# Side-chain swaps in a minibinder directed at Ivy

This site on Ivy, the inhibitor of vertebrate lysozyme from Gammaproteobacteria, posed a mixed chemical problem: a binder had to cover a helical patch bearing tryptophan and isoleucine while accommodating nearby charges and polar loops. All structures and binding outcomes described here were computed predictions, and none was measured.

Target sequence: MRILLFLFVVSSLPISAKTFEIRGFKNASQLIWDDNFKLHINEFFGSKSKQYFWANEKISDQVKAGFSGAPDQVKALGSNAYIVSACRHQSCDEKSAYITNGDLELFAIIAYHCENNSGEIEFCSDGQLVIFYKNVSAKDLLSNHLINWKDDHAPKAAVVFENIN

Starting binder, 87 residues: MSEETREALKELLQVILNDIDAAEEAMAELLQVAAEAGISLEELLEIVKDNREELEDLVEYDGEDYTKEQAVNWAADGIEVAIKNAQ

Folding the sequences together gives this model.
């Protein structure tokens, strides 16, 4: 039954704006154990690749890696917005976050790997916050929460927005 | 707990903080071992909670940013998600 429903969704060319409900989870550990959260990450990013934590891999795999280390609790931000974050194993200064208000969503990472002038990835001591969005309203309404999150963890990091459509 | 369950938990705890794909495979094996032994998911969760000290001692963990307590907590979190998804 679940496979048949999944096939129908794939074949119907859905216009998806769904978010992932995180309020029923204690922390990022429970989210990354959840197959549906991992599928949501895969669906959000598709097969797109870029250099963030490491060179030339799927963005979805890098975002999942940033959720696979020490978990933070799901936190309420007010106005029905919730945030959850975690970090990479053995590189816990590099992090992933997810924020949603039930209608809109963003993913983000804090990365300390930057492209140099030769196009190769290297350590950058100030880091960067990358905010991934598909919906301009999500970018406009939710990004300040992620900037506050960045200021708590990596106050010198530059803010970069990536349209993942 | 049975020796098979203990071995499956040890394998999970060895990978749980390093490799999400290996951890998913080890969790699936743990859940299968428990099912074959007639242990419900809730019983498995209680086994983990009741044997915390022994489970922390099973694996020499090398994660410098994390503790053995966190590894056991993350295993318990995985079982809790399995319980949630079975409902």
């Amino acid at each position: 039954m679940r496979i048949l429903l999944f096939l129908f969704v794939v074949s119907s060319l859905p216009i998806s704006a769904k978010t992932f409900e995180i309020r029923g989870f204690k922390n990022a550990s429970q989210l990354i154990w959840d197959d549906n959260f991992k599928l949501h990450i895969n669906e959000f990013f598709g097969s797109k690749s870029k250099q963030y934590f490491w060179a030339n891999e799927k963005i979805s795999d890098q975002v999942k890696a940033g959720f696979s280390g020490a978990p933070d609790q799901v936190k309420a931000l007010g106005s029905n917005a919730y945030i959850v974050s975690a970090c990479r194993h053995q590189s816990c200064d590099e992090k992933s976050a997810y924020i949603t208000n039930g209608d809109l969503e963003l993913f983000a990472i804090i990365a300390y790997h930057c492209e140099n002038n030769s196009g190769e990835i290297e350590f950058c001591s100030d880091g960067q916050l990358v905010i991934f969005y598909k919906n301009v309203s999500a970018k406009d309404l939710l990004s300040n929460h992620l900037i506050n999150w960045k200021d708590d963890h990596a106050p010198k990091a530059a803010v970069v927005f990536e349209n993942i459509n | 707990m049975s020796e098979e369950t203990r071995e499956a938990l040890k394998e999970l705890l060895q990978v749980i903080l390093n490799d999400i794909d290996a951890a998913e495979e080890a969790m699936a094996e743990l859940l299968q071992v428990a099912a074959e032994a007639g242990i419900s998911l809730e019983e498995l969760l209680e086994i983990v909670k009741d044997n915390r000290e022994e489970l922390e001692d099973l694996v020499e963990y090398d994660g410098e940013d994390y503790t053995k307590e966190q590894a056991v907590n993350w295993a318990a979190d995985g079982i809790e998600v399995a319980i949630k998804n079975a409902q």

Initially, binder Ile16, Met27 and Val81 lay against target Trp33, and binder Tyr66 and Trp74 against target Gly69, Ala70 and His89. Binder Asp77 and Glu80 formed salt bridges with target Lys26, as did binder Glu24 with target Lys38. Each variant was made by swapping binder residues in the running best, the best design up to that point.

(1) Relative to the starting design, glutamate 24 to glutamine, tyrosine 66 to threonine and glycine 78 to alanine greatly weakened the predicted association. No reliable pose emerged. The swaps removed the charge that had paired with target Lys38 and the ring that had covered target Gly69, Ala70 and His89, and added a methyl group near target Trp33. Any of these could have contributed.

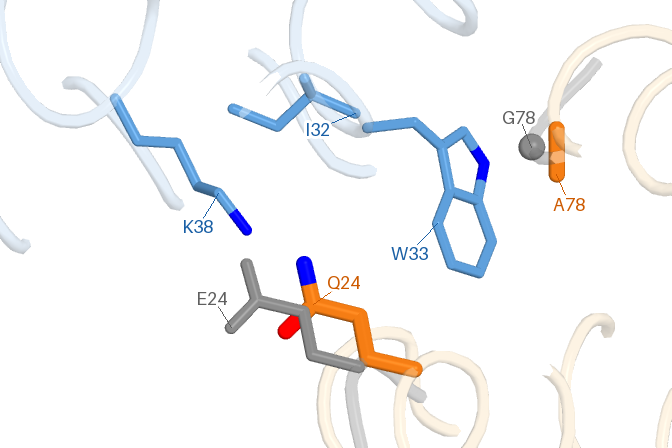
Glutamate 24 to glutamine and glycine 78 to alanine, with old side chains gray, new ones orange, and target Ile32, Trp33 and Lys38 blue. In every panel, a dashed line is a polar contact in that particular model; some don't hold up in repeat predictions, and the text doesn't count them.

(2) The modelled interface after methionine 27 to tryptophan, valine 81 to threonine and asparagine 85 to aspartate was much less stable. Binder Met27 and Val81 had both rested on target Trp33. The binder now sat differently, with its Thr81 against target Trp54 and its Asp85 paired with target Arg88. Disturbing the nonpolar cover of Trp33 may have disfavored the original pose.

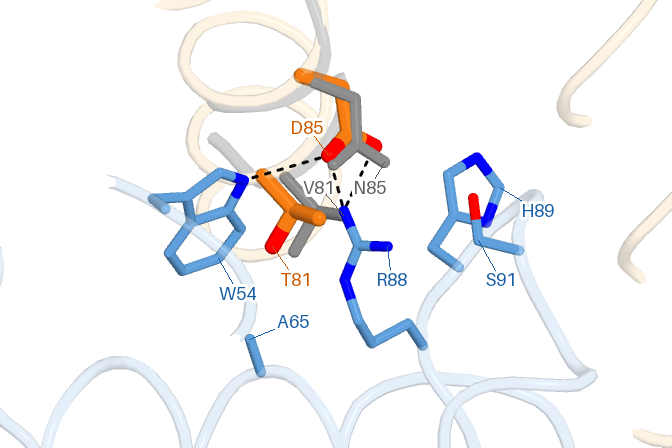
Valine 81 to threonine and asparagine 85 to aspartate near target Trp54, Arg88 and His89, with the earlier binder overlaid on the variant's pose.

(3) For the glutamate 24 to lysine variant, predicted binding improved, and it became the running best. On helix 2, the glutamate had paired with target Lys38 but lain close to the like-charged target Asp35. Lysine formed a salt bridge with Asp35 instead, plausibly turning repulsion into attraction. Binder Trp74 also exchanged its contacts with target Gly69, Ala70 and His89 for one with Ile32, so the gain may not have been purely local.

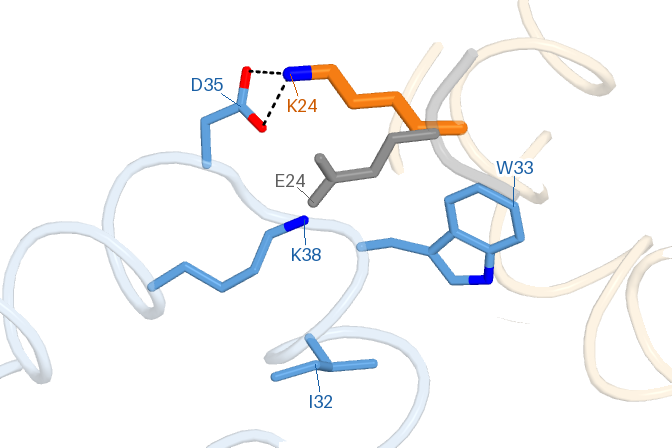
Glutamate 24 to lysine beside target Ile32, Trp33, Asp35 and Lys38.

(4) Here glutamate 80 to glutamine was examined. Predicted binding was greatly diminished by it. This helix 4 position kept its hydrogen bond to target Gln30 but lost its salt bridge with target Lys26. Because glutamine is similar in size but neutral, the missing charge was the likeliest cause, although the backbone hydrogen bond from binder Ile16 to target His89 also disappeared.

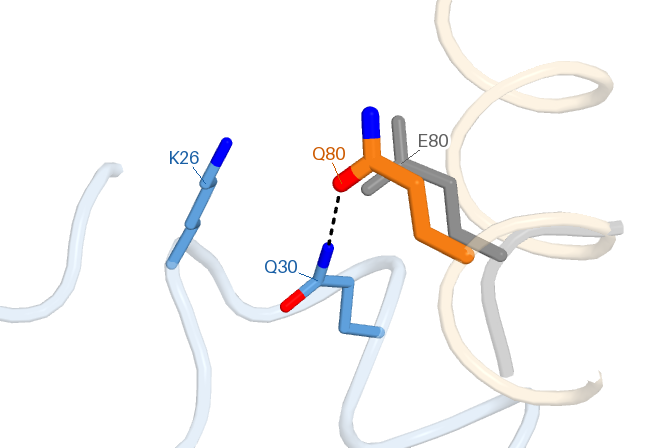
Glutamate 80 to glutamine beside target Lys26 and Gln30.

(5) As far as predicted binding went, combining lysine 24 to isoleucine, tyrosine 61 to proline and aspartate 77 to tyrosine was highly detrimental. The binder could not be placed with confidence. Its Asp77 had paired with target Lys26 and hydrogen-bonded to target Asn27 and Ser29, a role poorly suited to a bulky neutral ring. Losing the charge at position 24 or constraining the binder loop with proline may also have mattered.

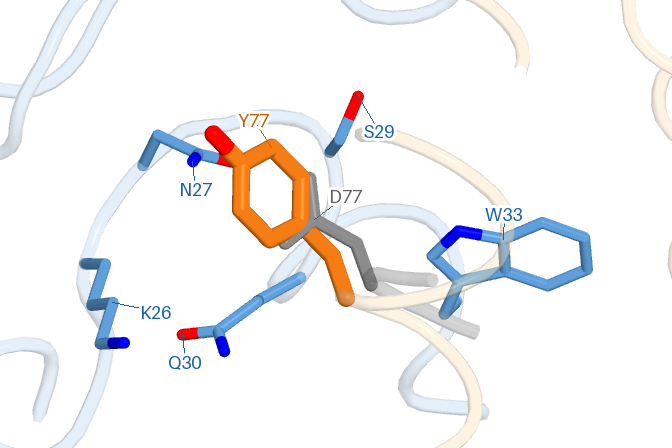
Aspartate 77 to tyrosine with target Lys26, Asn27, Ser29 and Gln30.

(6) As for leucine 17 to alanine, methionine 27 to isoleucine and aspartate 77 to serine, the design was predicted to bind far worse. Its placement was uncertain. Serine can form hydrogen bonds but could not replace the salt bridge to target Lys26. That loss was inseparable from the shortened side chain near target His89 and the branching introduced beside target Trp33.

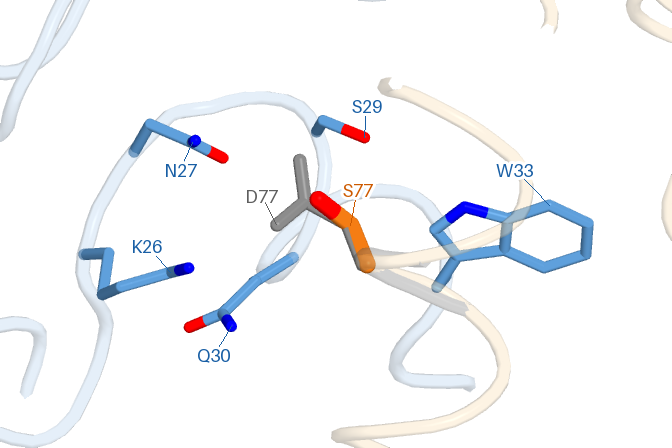
Aspartate 77 to serine near target Lys26, Asn27 and Ser29, with the variant overlaid on the earlier pose.

(7) Relative to the running best, tyrosine 66 to tryptophan, aspartate 77 to lysine and lysine 84 to tryptophan sharply weakened the computed association. The binder relocated, pairing its Lys77 with target Glu94 and laying its Trp84 against target Trp54 and nearby residues. In the old pose Lys77 would have faced target Lys26, so repulsion may have encouraged the move.

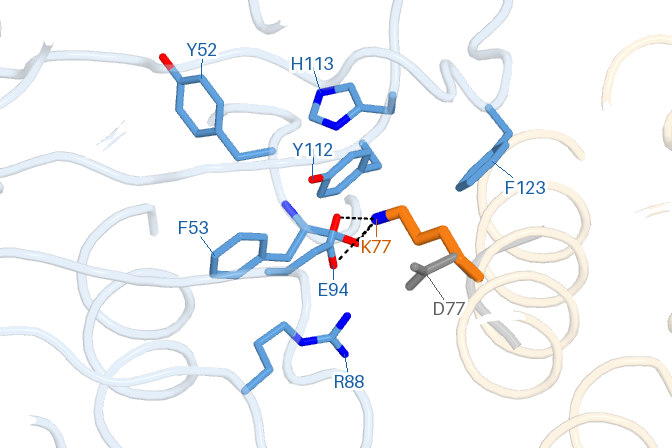
Aspartate 77 to lysine near target Phe53, Arg88, Glu94 and Phe123, with the earlier binder overlaid on the variant's pose.

(8) The interface after isoleucine 20 to lysine, aspartate 77 to tyrosine and lysine 84 to arginine was predicted to be far less stable. The pose changed: binder position 20 left target Ser68 and His89 to pair with Asp126, while binder Tyr77 lay against target Tyr112, His113 and Phe123. These new contacts apparently did not compensate for the abandoned polar network around target Lys26.

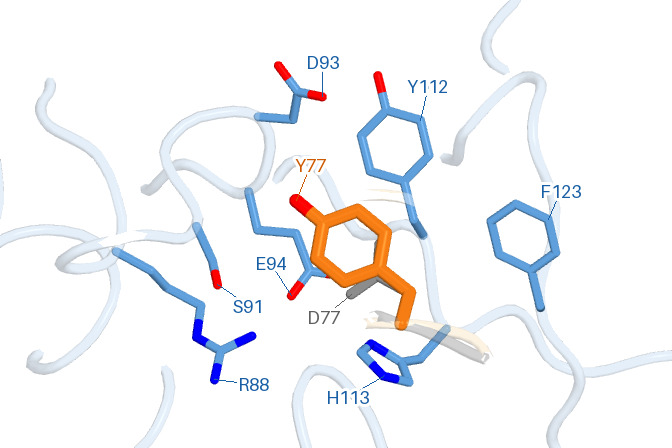
Aspartate 77 to tyrosine near target Glu94, Tyr112, His113 and Phe123, with the earlier binder overlaid on the variant's pose.

(9) For the variant with tyrosine 66 to phenylalanine, aspartate 77 to asparagine and lysine 84 to histidine, predicted binding deteriorated severely. No dependable pose was found. Asparagine preserves the shape of aspartate without its charge, which again suggested a need for an acid opposite target Lys26. The accompanying swaps, however, prevented assigning the loss to binder position 77 alone.

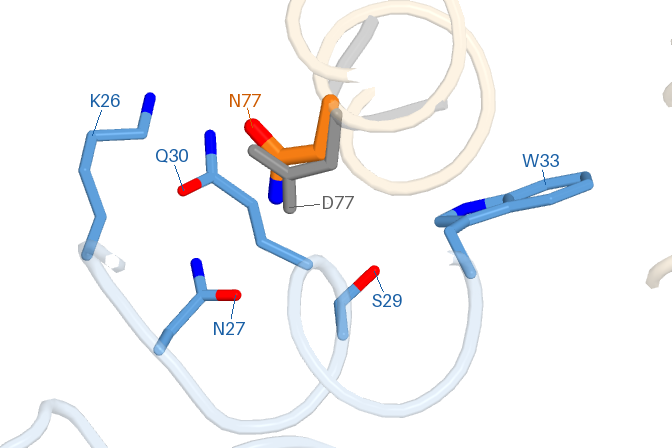
Aspartate 77 to asparagine near target Lys26, Asn27 and Ser29, with the variant overlaid on the earlier pose.

(10) Here isoleucine 16 to valine, alanine 23 to leucine and lysine 24 to isoleucine were examined. Expected binding was much diminished by them. Binder Val16 lacked the earlier backbone hydrogen bond to target His89, while binder Leu23 touched target Trp33 as alanine had. Binder Ile24 lay against target Lys38 with no salt bridge to target Asp35. A hydrocarbon plausibly suited this charged neighborhood poorly.

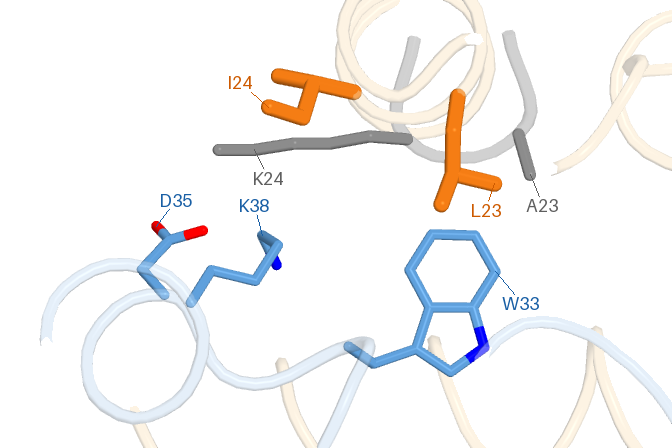
Lysine 24 to isoleucine and alanine 23 to leucine beside target Trp33, Asp35 and Lys38.

(11) As far as predicted binding went, combining lysine 24 to glutamate, alanine 28 to serine and glutamine 70 to aspartate was highly beneficial, and all three swaps were carried forward. Binder Glu24 regained its salt bridge with target Lys38, still close to target Asp35. Binder position 28 made no persistent contact before or after, and position 70 only grazed target Ala70. Since Glu24 restored the starting residue, the advantage over the starting design lay with Ser28, Asp70 or both, but their contacts did not explain it.

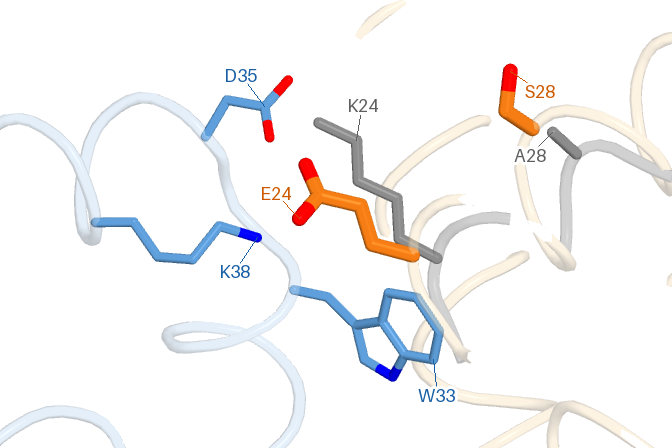
Lysine 24 to glutamate and alanine 28 to serine with target Trp33, Asp35 and Lys38.

(12) As for leucine 17 to methionine, glutamate 56 to leucine and tryptophan 74 to phenylalanine, the design was predicted to bind better and became the running best. The smaller ring of binder Phe74 stayed against target Ile32 and Trp33 and also met Ser29. Binder Met17 gained a backbone hydrogen bond to target Gln90, whereas binder Leu56 made no lasting contact. Hydrogen bonds also formed from binder Ile16 and Asp65 to target His89 and Cys92, respectively. A closer fit to that loop may have helped, though no swap was isolated.

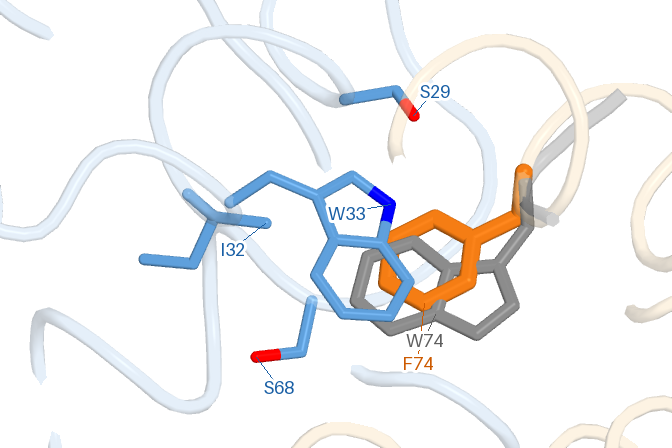
Tryptophan 74 to phenylalanine beside target Ser29, Ile32, Trp33 and Ser68.

(13) Relative to the running best, aspartate 70 to leucine, phenylalanine 74 to leucine and glycine 78 to methionine greatly weakened the modelled association. Binder position 74 left target Ser29, Ile32 and Trp33 for Pro71, and binder Leu70 settled on target Ala70. Binder Met78 reached Trp33 while binder Met27 lost it. The missing aromatic ring, crowding at the former glycine, or both may have outweighed the new nonpolar contacts.

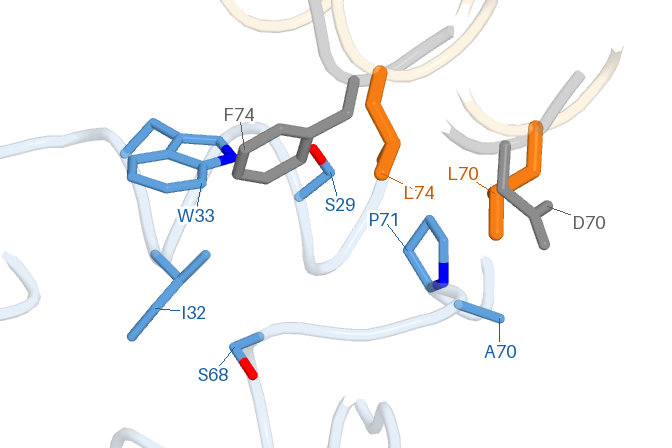
Phenylalanine 74 to leucine and aspartate 70 to leucine with target Ile32, Trp33, Ala70 and Pro71.

(14) The modelled interface after phenylalanine 74 to tyrosine was about as stable as before, and phenylalanine was retained. Tyrosine made the same contacts with target Ser29, Ile32 and Trp33, including the backbone hydrogen bond to Trp33. The shared ring appeared to supply what mattered, with the hydroxyl merely tolerated.

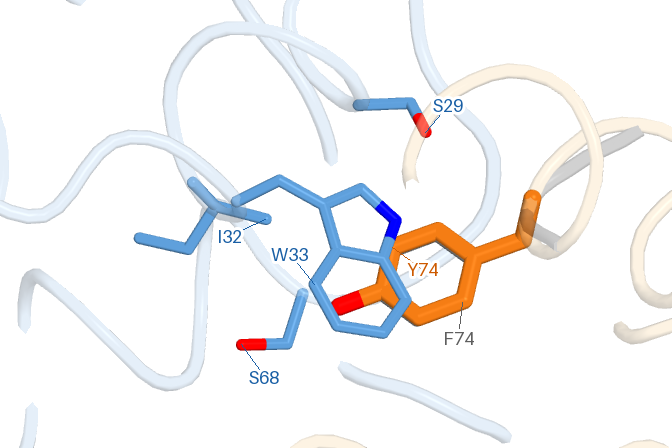
Phenylalanine 74 to tyrosine beside target Ser29, Ile32, Trp33 and Ser68.

(15) For the methionine 27 to leucine variant, predicted binding persisted essentially unchanged, and the swap was not kept. Leucine rested against target Trp33 from helix 2 just as methionine had, consistent with one medium-sized nonpolar side chain standing in for another.

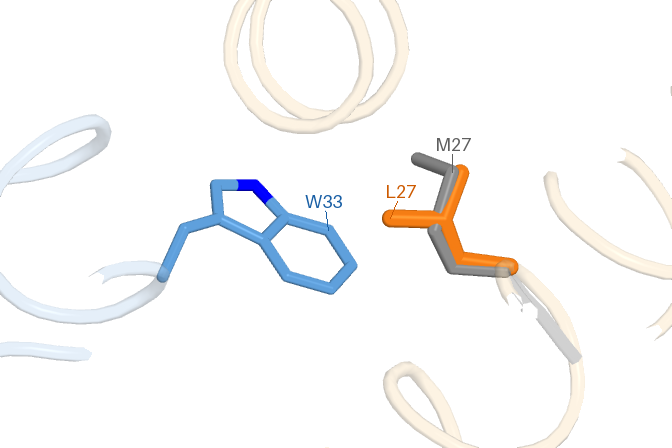
Methionine 27 to leucine beside target Trp33.

(16) Here methionine 27 to histidine was examined. Computed binding was largely unaffected by it, so methionine stayed. The more polar imidazole ring also lay against target Trp33. Together with the leucine result, this suggested that the contact accepted varied chemistry at moderate size.

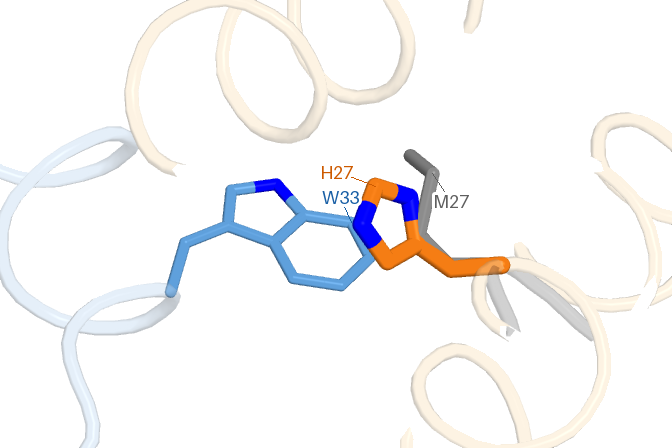
Methionine 27 to histidine beside target Trp33.

(17) As far as predicted binding went, isoleucine 16 to asparagine was detrimental. At this helix 1 position, a side-chain hydrogen bond to target His89 replaced the backbone one. Binder Met17 shifted its backbone bond from target Gln90 to Ser68, and binder Ile20 lost contact with His89. The polar swap thus seemed to unsettle the fit of neighboring residues against the target loop.

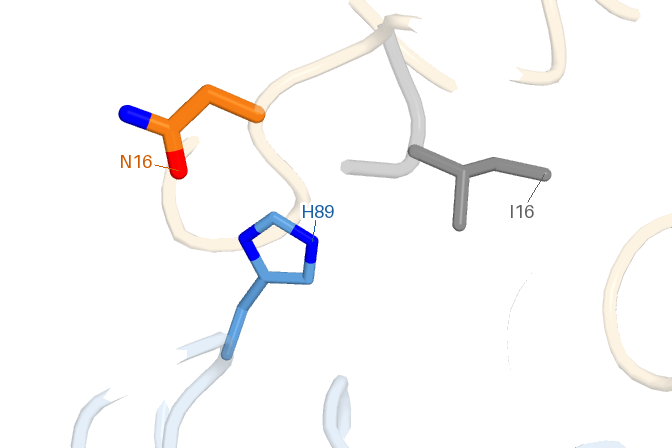
Isoleucine 16 to asparagine near target His89, with the earlier binder overlaid on the variant's pose.

(18) As for isoleucine 16 to glutamine, alanine 23 to leucine and tyrosine 66 to leucine, the design was expected to bind far worse. Binder Leu23 met target Trp33, and binder Leu66 covered target Gly69, Ala70 and His89. However, the backbone hydrogen bonds from binder positions 16 and 17 to target His89 and Gln90 were lost. Added packing apparently failed to offset this, although the swaps could not be judged separately.

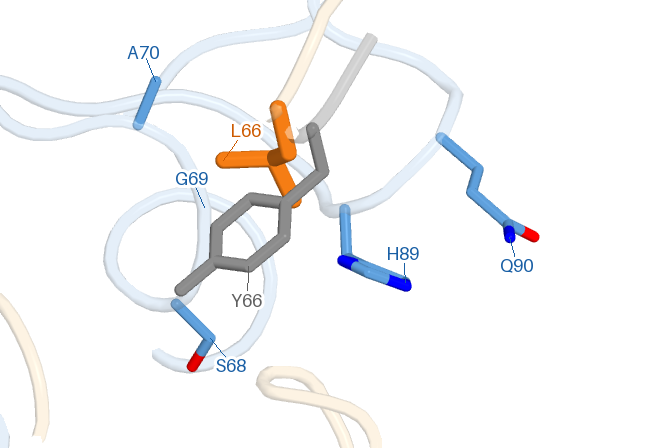
Tyrosine 66 to leucine with target Ser68, Gly69, Ala70, His89 and Gln90.

Variant 12 was the best design overall and was predicted to bind far better than the start, with a confidently modelled interface. It carried leucine 17 to methionine, alanine 28 to serine, glutamate 56 to leucine, glutamine 70 to aspartate and tryptophan 74 to phenylalanine.

Final binder: MSEETREALKELLQVIMNDIDAAEEAMSELLQVAAEAGISLEELLEIVKDNREELLDLVEYDGEDYTKEDAVNFAADGIEVAIKNAQ

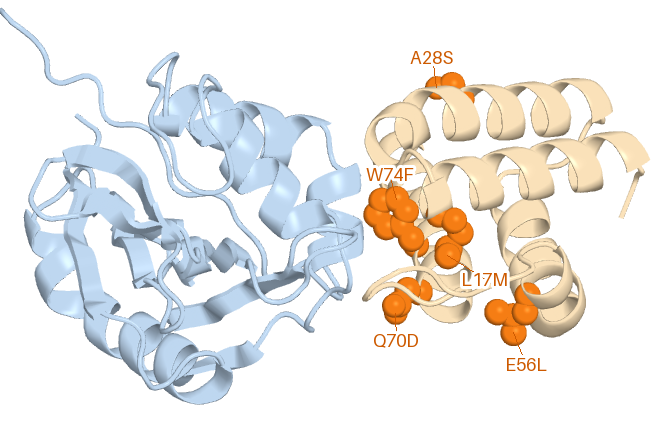
The final complex, with the target pale blue, the binder pale orange and side chains that differ from the start as orange spheres.

The predictions favored acids at binder positions 77 and 80, facing target Lys26 and its polar neighbors. The evidence was direct for Glu80 and circumstantial for Asp77, which was only replaced alongside other swaps, always with a large loss. Around target Trp33, they favored phenylalanine or tyrosine at binder position 74 and accepted methionine, leucine or histidine at 27, with binder Val81 completing the cover. Binder position 24, near target Asp35 and Lys38, accommodated either charge.

Along the target loop from His89 to Cys92, the favored design kept nonpolar binder Ile16, Met17 and Ile20, the ring of Tyr66 and the hydrogen-bonding Asp65. The predictions argued against neutralizing binder Glu80 or placing an amide at position 16. Less directly, they argued against replacing binder Asp77, leaving position 24 uncharged, or combining an aliphatic residue at 74 with added bulk at 78.